The target was a pseudouridine synthase from an Oceanospirillaceae bacterium, possibly a single domain of it.

Target sequence: MASLHQDVLRELGILQLELQTLGLWSDIAPSEDALLSTEPFCCDLMGFGEWLQWIFIPRLSYLAEREGEMPTKSGIYPMAEEAFRDLEGTTKGLMGSISRMDGLLTR

Starting nanobody, numbered sequentially along the chain: QVQLVESGGGLVQAEGSLRLSCLVSGDIFRYDFMGWYRQAPGKQREFVARISSGGVTDYADSVRGRFTISKDNSKKTLYLQMGSLQPEDTAVYYCRLTSFGSYWGQGTQVTVSS

Modelled complex:
């Protein structure tokens, strides 16, 4: 039986693969100003895919690898739904991964 | 804030070609997807084409092979090259940018005469 931390790490890997498939994974990081944004999800200074790649995945990977306390709610699915609603066919795999991740963190 | 302005629409004969442009303006140009939608009189707005920030494209079946979406990030511009145009392609064409939500342009009219 996998631990919560192991389940999170597995799902983060799937999330990365979905972003790569859609062409949303980049070697070019957001600006320092974007990373310091005070807006929810840095929405004024980066795309949602950038936020997933450069903020969400690294932060949860660090916590899960060290078996740290995981957040108990994330709220990422509602934001993803707003961003990708009319793109369901194209983004189905990504939305599925985000849904599973949100479910893992909402306990 | 982000603003989208379409241009390049007009009247064209059937089998003709047209190139639409969408200029994205604002302090910051970051996106997940950009795309084109269209709305003919009396119909719902429908998907035409989409491109991701990394260049992955998708097309509605009705335009696949005739339309080409592309972008130039340095010019903050999205393009739609439309070929083999038919009267059924007559619509207002809208540019859409998707990030944490969606931004829409005001639209540009394309009219294809028989």
């Amino acid at each position: 039986m996998a631990s919560l931390h192991q389940d999170v790490l597995r799902e983060l890997g799937i999330l990365q693969l979905e972003l790569q498939t859609l062409g949303l994974w980049s070697d070019i990081a957001p600006s320092e100003d974007a990373l310091l944004s005070t807006e929810p999800f840095c929405c004024d200074l980066m795309g949602f895919g950038e936020w997933l790649q450069w903020i969400f995945i690294p932060r949860l990977s660090y916590l899960a690898e060290r078996e740290g306390e995981m957040p108990t709610k994330s709220g990422i699915y509602p934001m993803a739904e707003e961003a990708f609603r009319d793109l369901e066919g194209t983004t189905k795999g990504l939305m599925g991964s985000i849904s599973r991740m949100d479910g893992l963190l909402t306990r | 804030q982000v603003q989208l302005v379409e241009s390049g629409g007009g009247l064209v004969q059937a089998e003709g070609s047209l190139r639409l442009s969408c200029l994205v303006s604002g302090d910051i140009f970051r996106y997940d997807f950009m795309g084109w939608y269209r709305q003919a009189p009396g119909k719902q707005r429908e998907f035409v084409a989409r491109i991701s920030s990394g260049g992955v494209t998708d097309y509605a079946d009705s335009v696949r092979g005739r339309f080409t979406i592309s972008k130039d990030n340095s010019k903050k511009t999205l393009y739609l090259q439309m070929g083999s145009l038919q009267p059924e392609d007559t619509a207002v064409y809208y540019c859409r940018l998707t990030s944490f939500g969606s931004y829409w342009g005001q639209g540009t009219q394309v009219t294809v005469s028989s």

All structures and binding effects here were predicted computationally, and none should be taken as an experimental finding.

## Trial 1

The modeled substitutions were p.Ser53Thr and p.Phe100Leu, and together they appeared to impair binding severely. The variant could not be placed reliably on the target. Binder Ser53, in CDR2, had only grazed target Gly23 and Leu24, whereas the CDR3 ring of Phe100 had nestled against target Phe41, Cys43, Gly47, Phe48, Trp51 and Met79. Leucine may have been too small for that aromatic-rich patch, but neither substitution was tested alone.

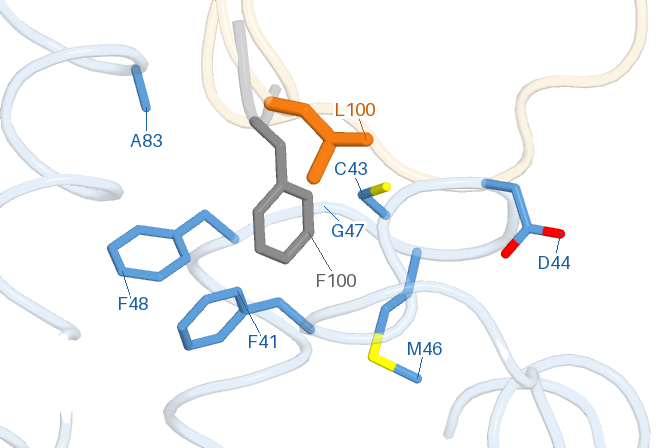
Binder p.Phe100Leu overlaid on the parent's pose near target Phe41, Cys43 and Phe48, with the old side chain gray, the new one orange and target residues blue. Only one of the repeated predictions is pictured each time, with dashes for its possible hydrogen bonds; some don't hold up in repeat predictions, and the text doesn't count them.

## Trial 2

The variant with p.Arg30Ile and p.Phe100Met was predicted to perform far worse than the parent sequence. No dependable binding mode emerged. Binder Arg30, in CDR1, had rested on target Met46 and formed a salt bridge with target Glu50, which isoleucine cannot do. Methionine kept position 100 hydrophobic but lacked the flat ring. Either loss could have been responsible.

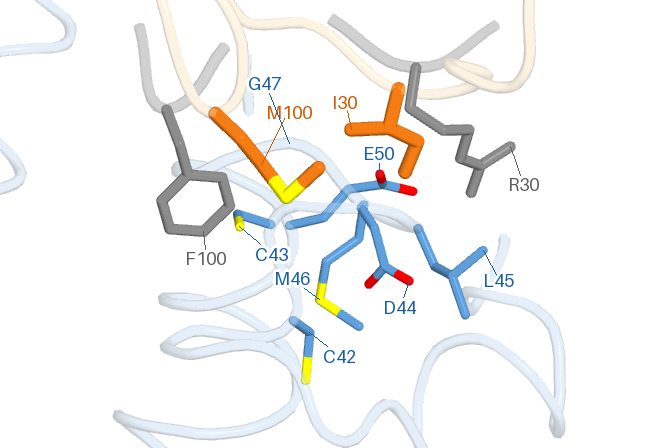
Binder p.Arg30Ile and p.Phe100Met overlaid on the parent's pose near target Cys43, Met46 and Glu50.

## Trial 3

For p.Asp32Ile with p.Phe33Arg, both in CDR1, the computed verdict was much worse binding. The complex no longer had a well-defined arrangement. Binder Asp32 had hydrogen-bonded to the backbone of target Phe48 and Gly49, while binder Phe33 had lain against target Leu22, Leu24, Phe84, Leu87 and Thr91. The pair removed a hydrogen-bond acceptor and introduced a charge at a greasy site, both plausibly costly.

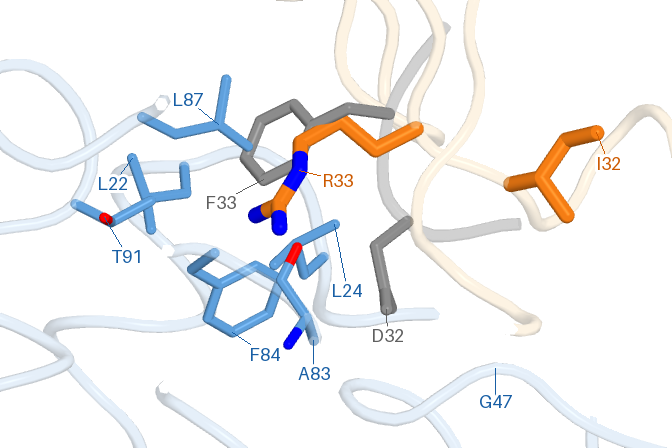
Binder p.Asp32Ile and p.Phe33Arg overlaid on the parent's pose near target Leu22, Leu24, Phe84 and Leu87.

## Trial 4

Predicted binding after p.Thr98Ser was far weaker. Binder Thr98, in CDR3, had leaned on target Ala83 and Phe84, and with serine the docking became uncertain. Serine keeps the hydroxyl but lacks the methyl group, so lost packing or a looser loop may have mattered. The contacts alone hardly explained so large an effect.

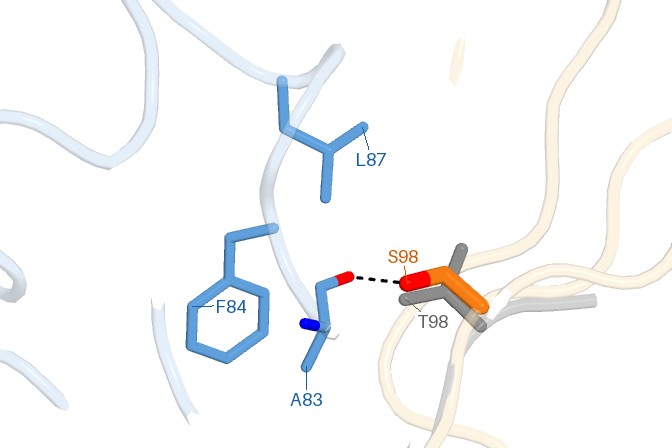
Binder p.Thr98Ser beside target Ala83, Phe84 and Leu87.

## Trial 5

Modeled alone, p.Asp32Val appeared to harm binding greatly. No trustworthy placement was found. Valine could in principle have replaced binder Asp32's packing against target Phe48 and Phe84, but its side chain cannot hydrogen-bond to the backbone of target Phe48 and Gly49. This suggested that the position needed polar chemistry despite its aromatic neighbors.

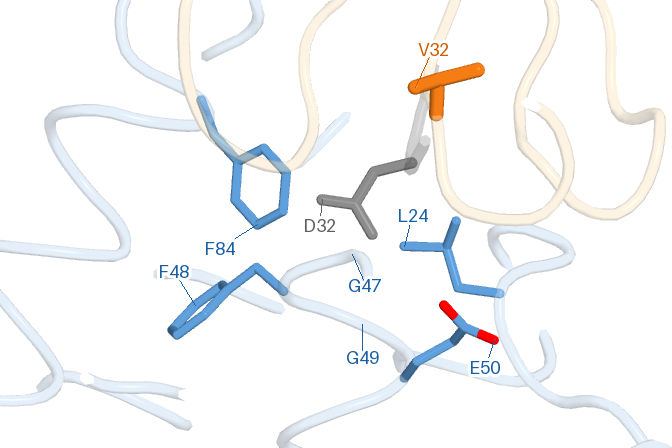
Binder p.Asp32Val overlaid on the parent's pose near target Phe48, Gly49 and Phe84.

## Trial 6

Against the target, the p.Phe33Ile variant was expected to fall well short of the parent sequence. Its orientation remained unresolved. Isoleucine is hydrophobic, but it is shorter than phenylalanine and branches near the backbone. It probably could not span the surface from target Leu22 and Leu24 to Phe84 and Leu87.

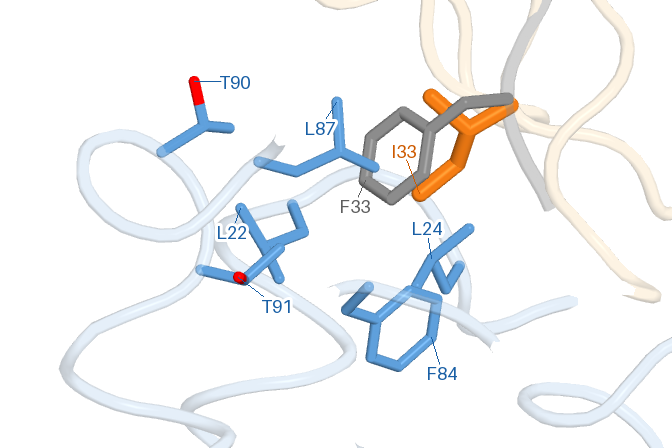
Binder p.Phe33Ile overlaid on the parent's pose near target Leu22, Leu24, Phe84 and Leu87.

## Trial 7

The predicted verdict on p.Phe33Leu with p.Arg50Ser was a steep decline in binding. Again there was no reliable complex. Binder Arg50, in CDR2, had lain along target Leu87 and Thr90 and hydrogen-bonded to the latter, a reach serine lacks. Binder Phe33 had also touched target Leu87, so shrinking both may have left that area poorly covered, though their shares could not be separated.

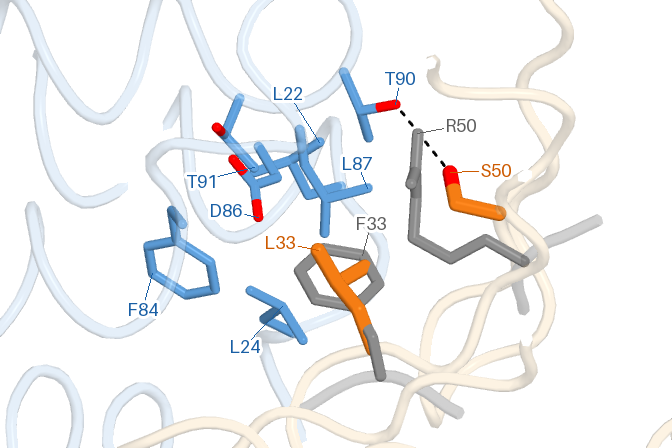
Binder p.Phe33Leu and p.Arg50Ser beside target Phe84, Leu87 and Thr90.

## Trial 8

Binding after p.Phe29Ser and p.Val56Ile was predicted to be stronger, and this variant became the parent sequence. In the binder's CDR1, Phe29 had made no consistent contact, and Ser29 merely brushed target Glu50. In CDR2, Val56 had touched target Leu22, and the larger Ile56 also reached target Gly23.

Binder Arg30 gave up its salt bridge to target Glu50 and instead hydrogen-bonded to the backbone of target Cys43, Asp44 and Gly47, the last through its own backbone. Binder Asp32 lost packing against target Phe48, as did binder Thr98 against target Phe84. The gain might have come from a resettled CDR1, a snugger fit at position 56, or both.

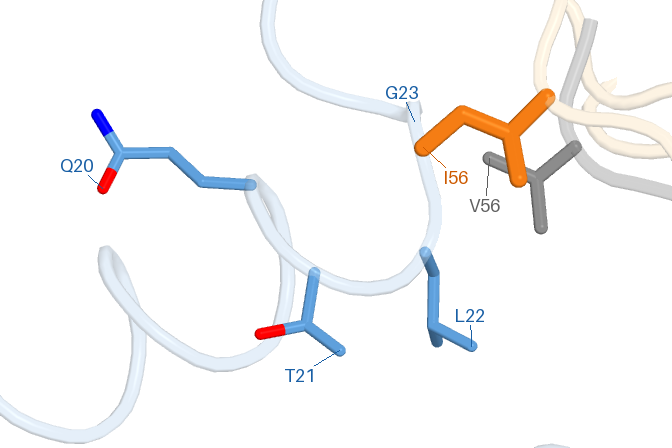
Binder p.Val56Ile beside target Thr21, Leu22 and Gly23.

## Trial 9

The next modeled substitution was p.Asp58Tyr in CDR2, which appeared to enhance binding and was carried into the parent sequence. Binder Asp58 had hydrogen-bonded to target Thr90 in the starting design but had no stable contact by this stage. Tyr58 packed against that threonine, probably offering a more useful surface than the short carboxylate. Binder Arg50 also gained a hydrogen bond to the backbone of target Leu87, while binder Ser99 lost one to the backbone of target Phe48.

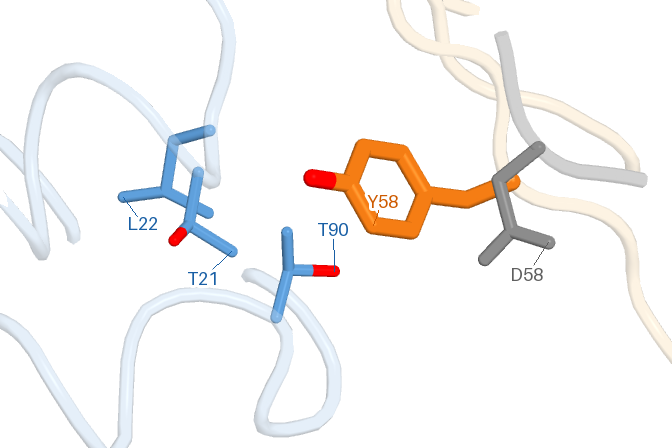
Binder p.Asp58Tyr beside target Thr21, Leu22 and Thr90.

## Trial 10

The variant combining p.Ser52Asn and p.Ile56Leu performed far below the parent sequence in the predictions. It had no convincing binding geometry. Binder Ser52 had sat against target Gly23 and hydrogen-bonded to the backbone there and at Leu22, which binder Ile56 also touched. Asparagine may have been too bulky for so close an approach, or leucine's different branching may have spoiled the fit.

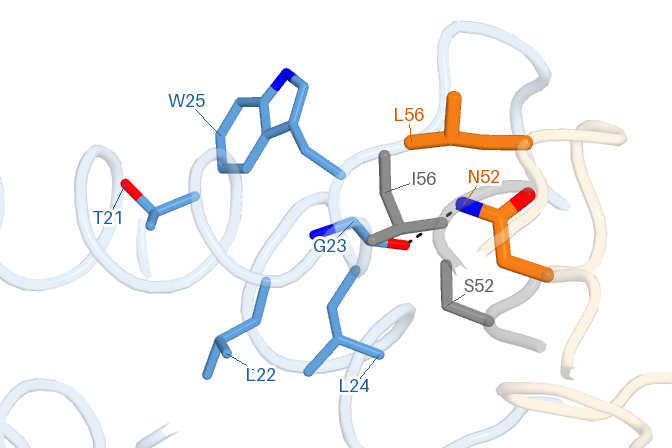
Binder p.Ser52Asn and p.Ile56Leu beside target Leu22, Gly23 and Leu24.

## Trial 11

For p.Phe33Leu with p.Gly54Ile, the modeled verdict was sharply reduced binding. Binder Leu33 still touched target Phe84 and Leu87, but lost the ring's contacts with target Leu22, Leu24, Thr90 and Thr91. In CDR2, Ile54 packed against target Gly23 and Ser26, but the backbone hydrogen bond from binder Gly54 to target Gly23 disappeared.

Binder Arg50 also let go of target Leu87, and framework Tyr37 lost its packing on target Glu88. New contacts from binder Thr98 and Ser99 evidently did not compensate. The shrunken footprint at position 33 matched the earlier trials, although position 54 may have contributed.

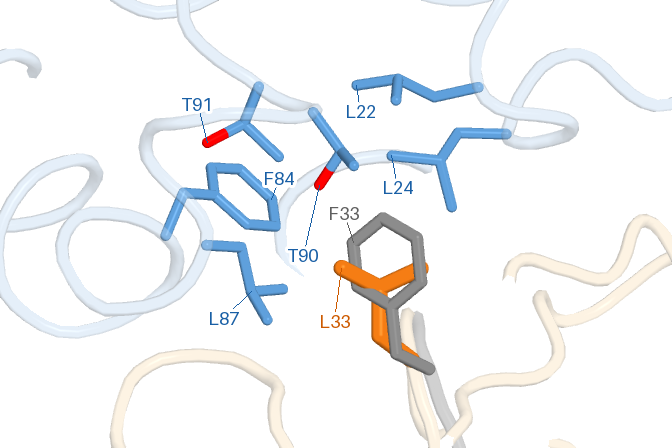
Binder p.Phe33Leu beside target Leu22, Leu24, Phe84 and Leu87.

## Trial 12

Computed binding after p.Phe33Asn was much weaker. The variant found no well-supported position on the target. A small polar amide was presumably a poor match for target Leu22, Leu24, Phe84 and Leu87. Taken with the other replacements at binder position 33, this pointed to a need for both hydrophobicity and the ring's breadth.

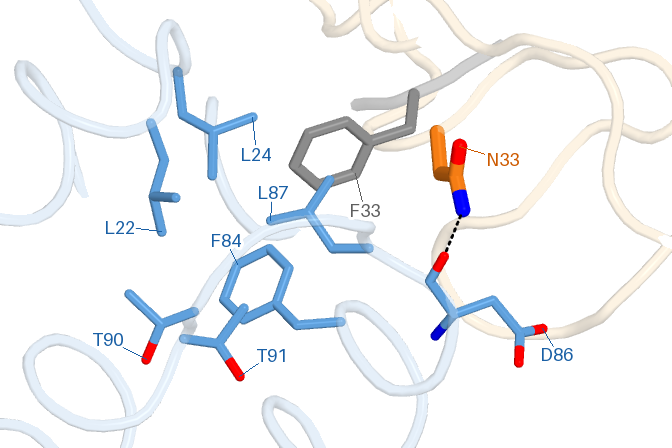
Binder p.Phe33Asn beside target Leu22, Leu24, Phe84 and Leu87.

## Trial 13

When p.Ser53Tyr and p.Ile56Met were modeled together, binding appeared to suffer badly. Binder Ser53 had by now been hydrogen-bonding to the backbone of target Gly23, whereas Tyr53 only skimmed target Gly23, Leu24 and Ser26. Binder Met56 kept the contact with target Leu22.

Binder Arg30 returned to target Glu50 and lost its backbone bonds to target Cys43, Asp44 and Gly47, while binder Phe100 picked up target Met46. Those bonds may have been worth more than the salt bridge, but the shift could not be assigned to either substitution.

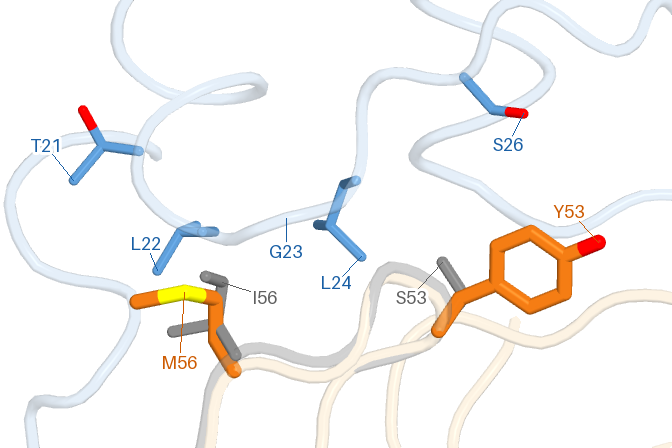
Binder p.Ser53Tyr and p.Ile56Met beside target Leu22, Gly23, Leu24 and Ser26.

## Trial 14

The p.Arg30Tyr variant was predicted to do much worse against the target than the parent sequence. Binder Tyr30 kept a hydrogen bond to the backbone of target Asp44 and packed along target Asp44, Leu45 and Met46, but the bonds to target Cys43 and Gly47 were gone. Binder Tyr37 also lost its packing on target Glu88. Arginine's flexibility and hydrogen-bond donors seemed to suit this loop better than added hydrophobic surface.

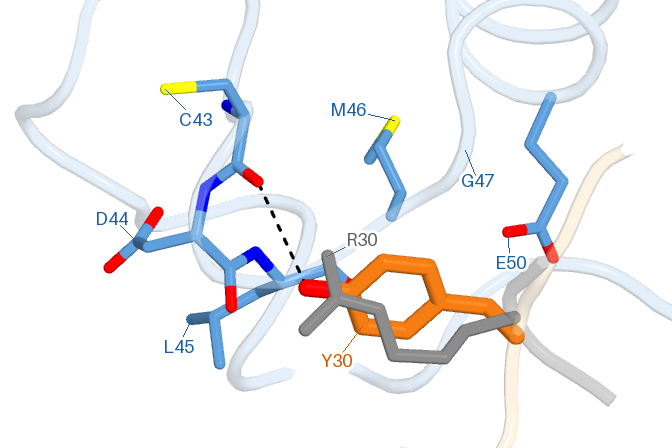
Binder p.Arg30Tyr beside target Cys43, Asp44, Met46 and Gly47.

## Trial 15

The computed verdict for p.Asp32Gly was a large loss of binding. No credible complex formed in the model. Glycine removed the side chain that had packed against target Gly47, Phe48 and Phe84 and bonded to the backbone of Phe48 and Gly49. Like valine and isoleucine, it offered no side-chain acceptor, which strengthened the case for those hydrogen bonds.

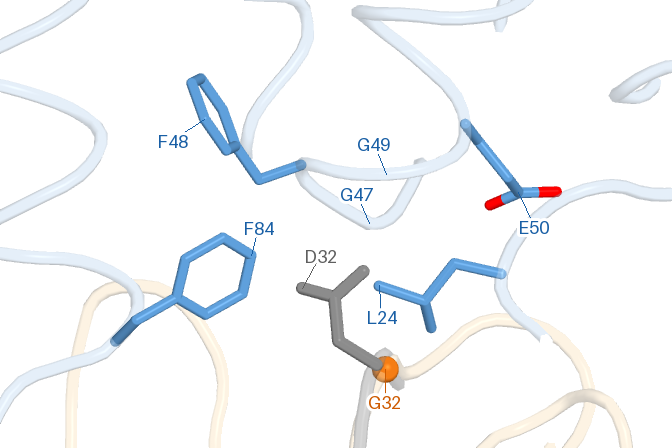
Binder p.Asp32Gly overlaid on the parent's pose near target Gly47, Phe48, Gly49 and Phe84.

## Trial 16

Predicted binding after p.Gly101Ser was about the same, and the parent sequence was kept. Binder Gly101, in CDR3, had made only glancing contact with target Glu82 and Ala83, and Ser101 made no lasting contact. Binder Ser52 lost its packing on target Gly23 at no evident cost. Position 101 seemed peripheral.

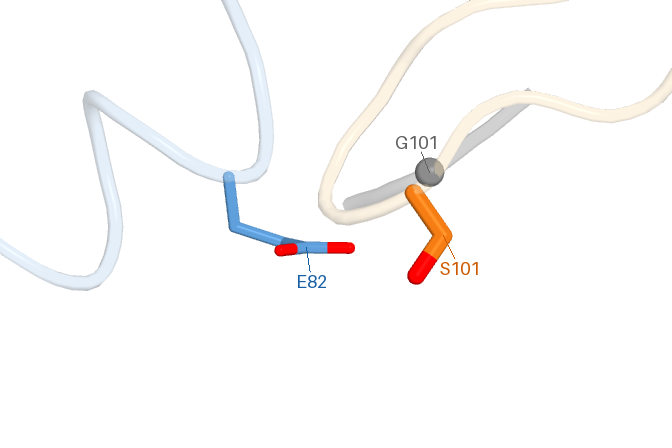
Binder p.Gly101Ser beside target Glu82.

## What the predictions favored

The best design came from trial 9 and carried p.Phe29Ser, p.Val56Ile and p.Asp58Tyr. It was predicted to bind far better than the starting nanobody, with a confidently modeled interface.

Final sequence: QVQLVESGGGLVQAEGSLRLSCLVSGDISRYDFMGWYRQAPGKQREFVARISSGGITYYADSVRGRFTISKDNSKKTLYLQMGSLQPEDTAVYYCRLTSFGSYWGQGTQVTVSS

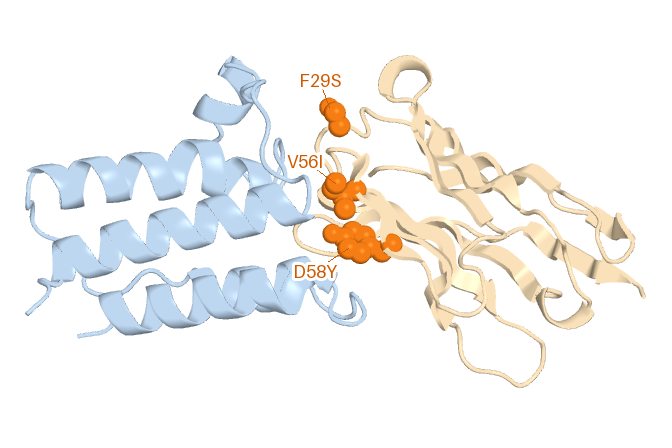
The whole final complex, with the target pale blue, the binder pale orange and the side chains that differ from the start as orange spheres.

The predictions favored aromatic rings on two hydrophobic patches: binder Phe33 against target Leu22, Leu24, Phe84 and Leu87, and binder Phe100 against target Phe41, Phe48 and Met79. The evidence was firmer for Phe33, since Phe100 was never replaced alone.

They also favored polar groups aimed at the target's backbone: binder Asp32 at target Phe48 and Gly49, binder Arg30 at target Cys43 and Asp44, and the small Ser52, Ser53 and Gly54 of CDR2 around target Gly23. Binder Ile56 and Tyr58 added packing on target Leu22 and Thr90. Binder Tyr37, Phe47, Arg50, Arg96 and Thr98 covered the target stretch from Arg85 to Thr90, with Arg50 forming a salt bridge to target Glu88.

The changes to avoid, by these predictions, were smaller or polar replacements for binder Phe33, removal of the Asp32 carboxylate, an aromatic in place of Arg30, and trimming Thr98 to serine. Extra bulk at binder positions 52 to 54 also looked unfavorable, although it was only ever tested alongside other substitutions.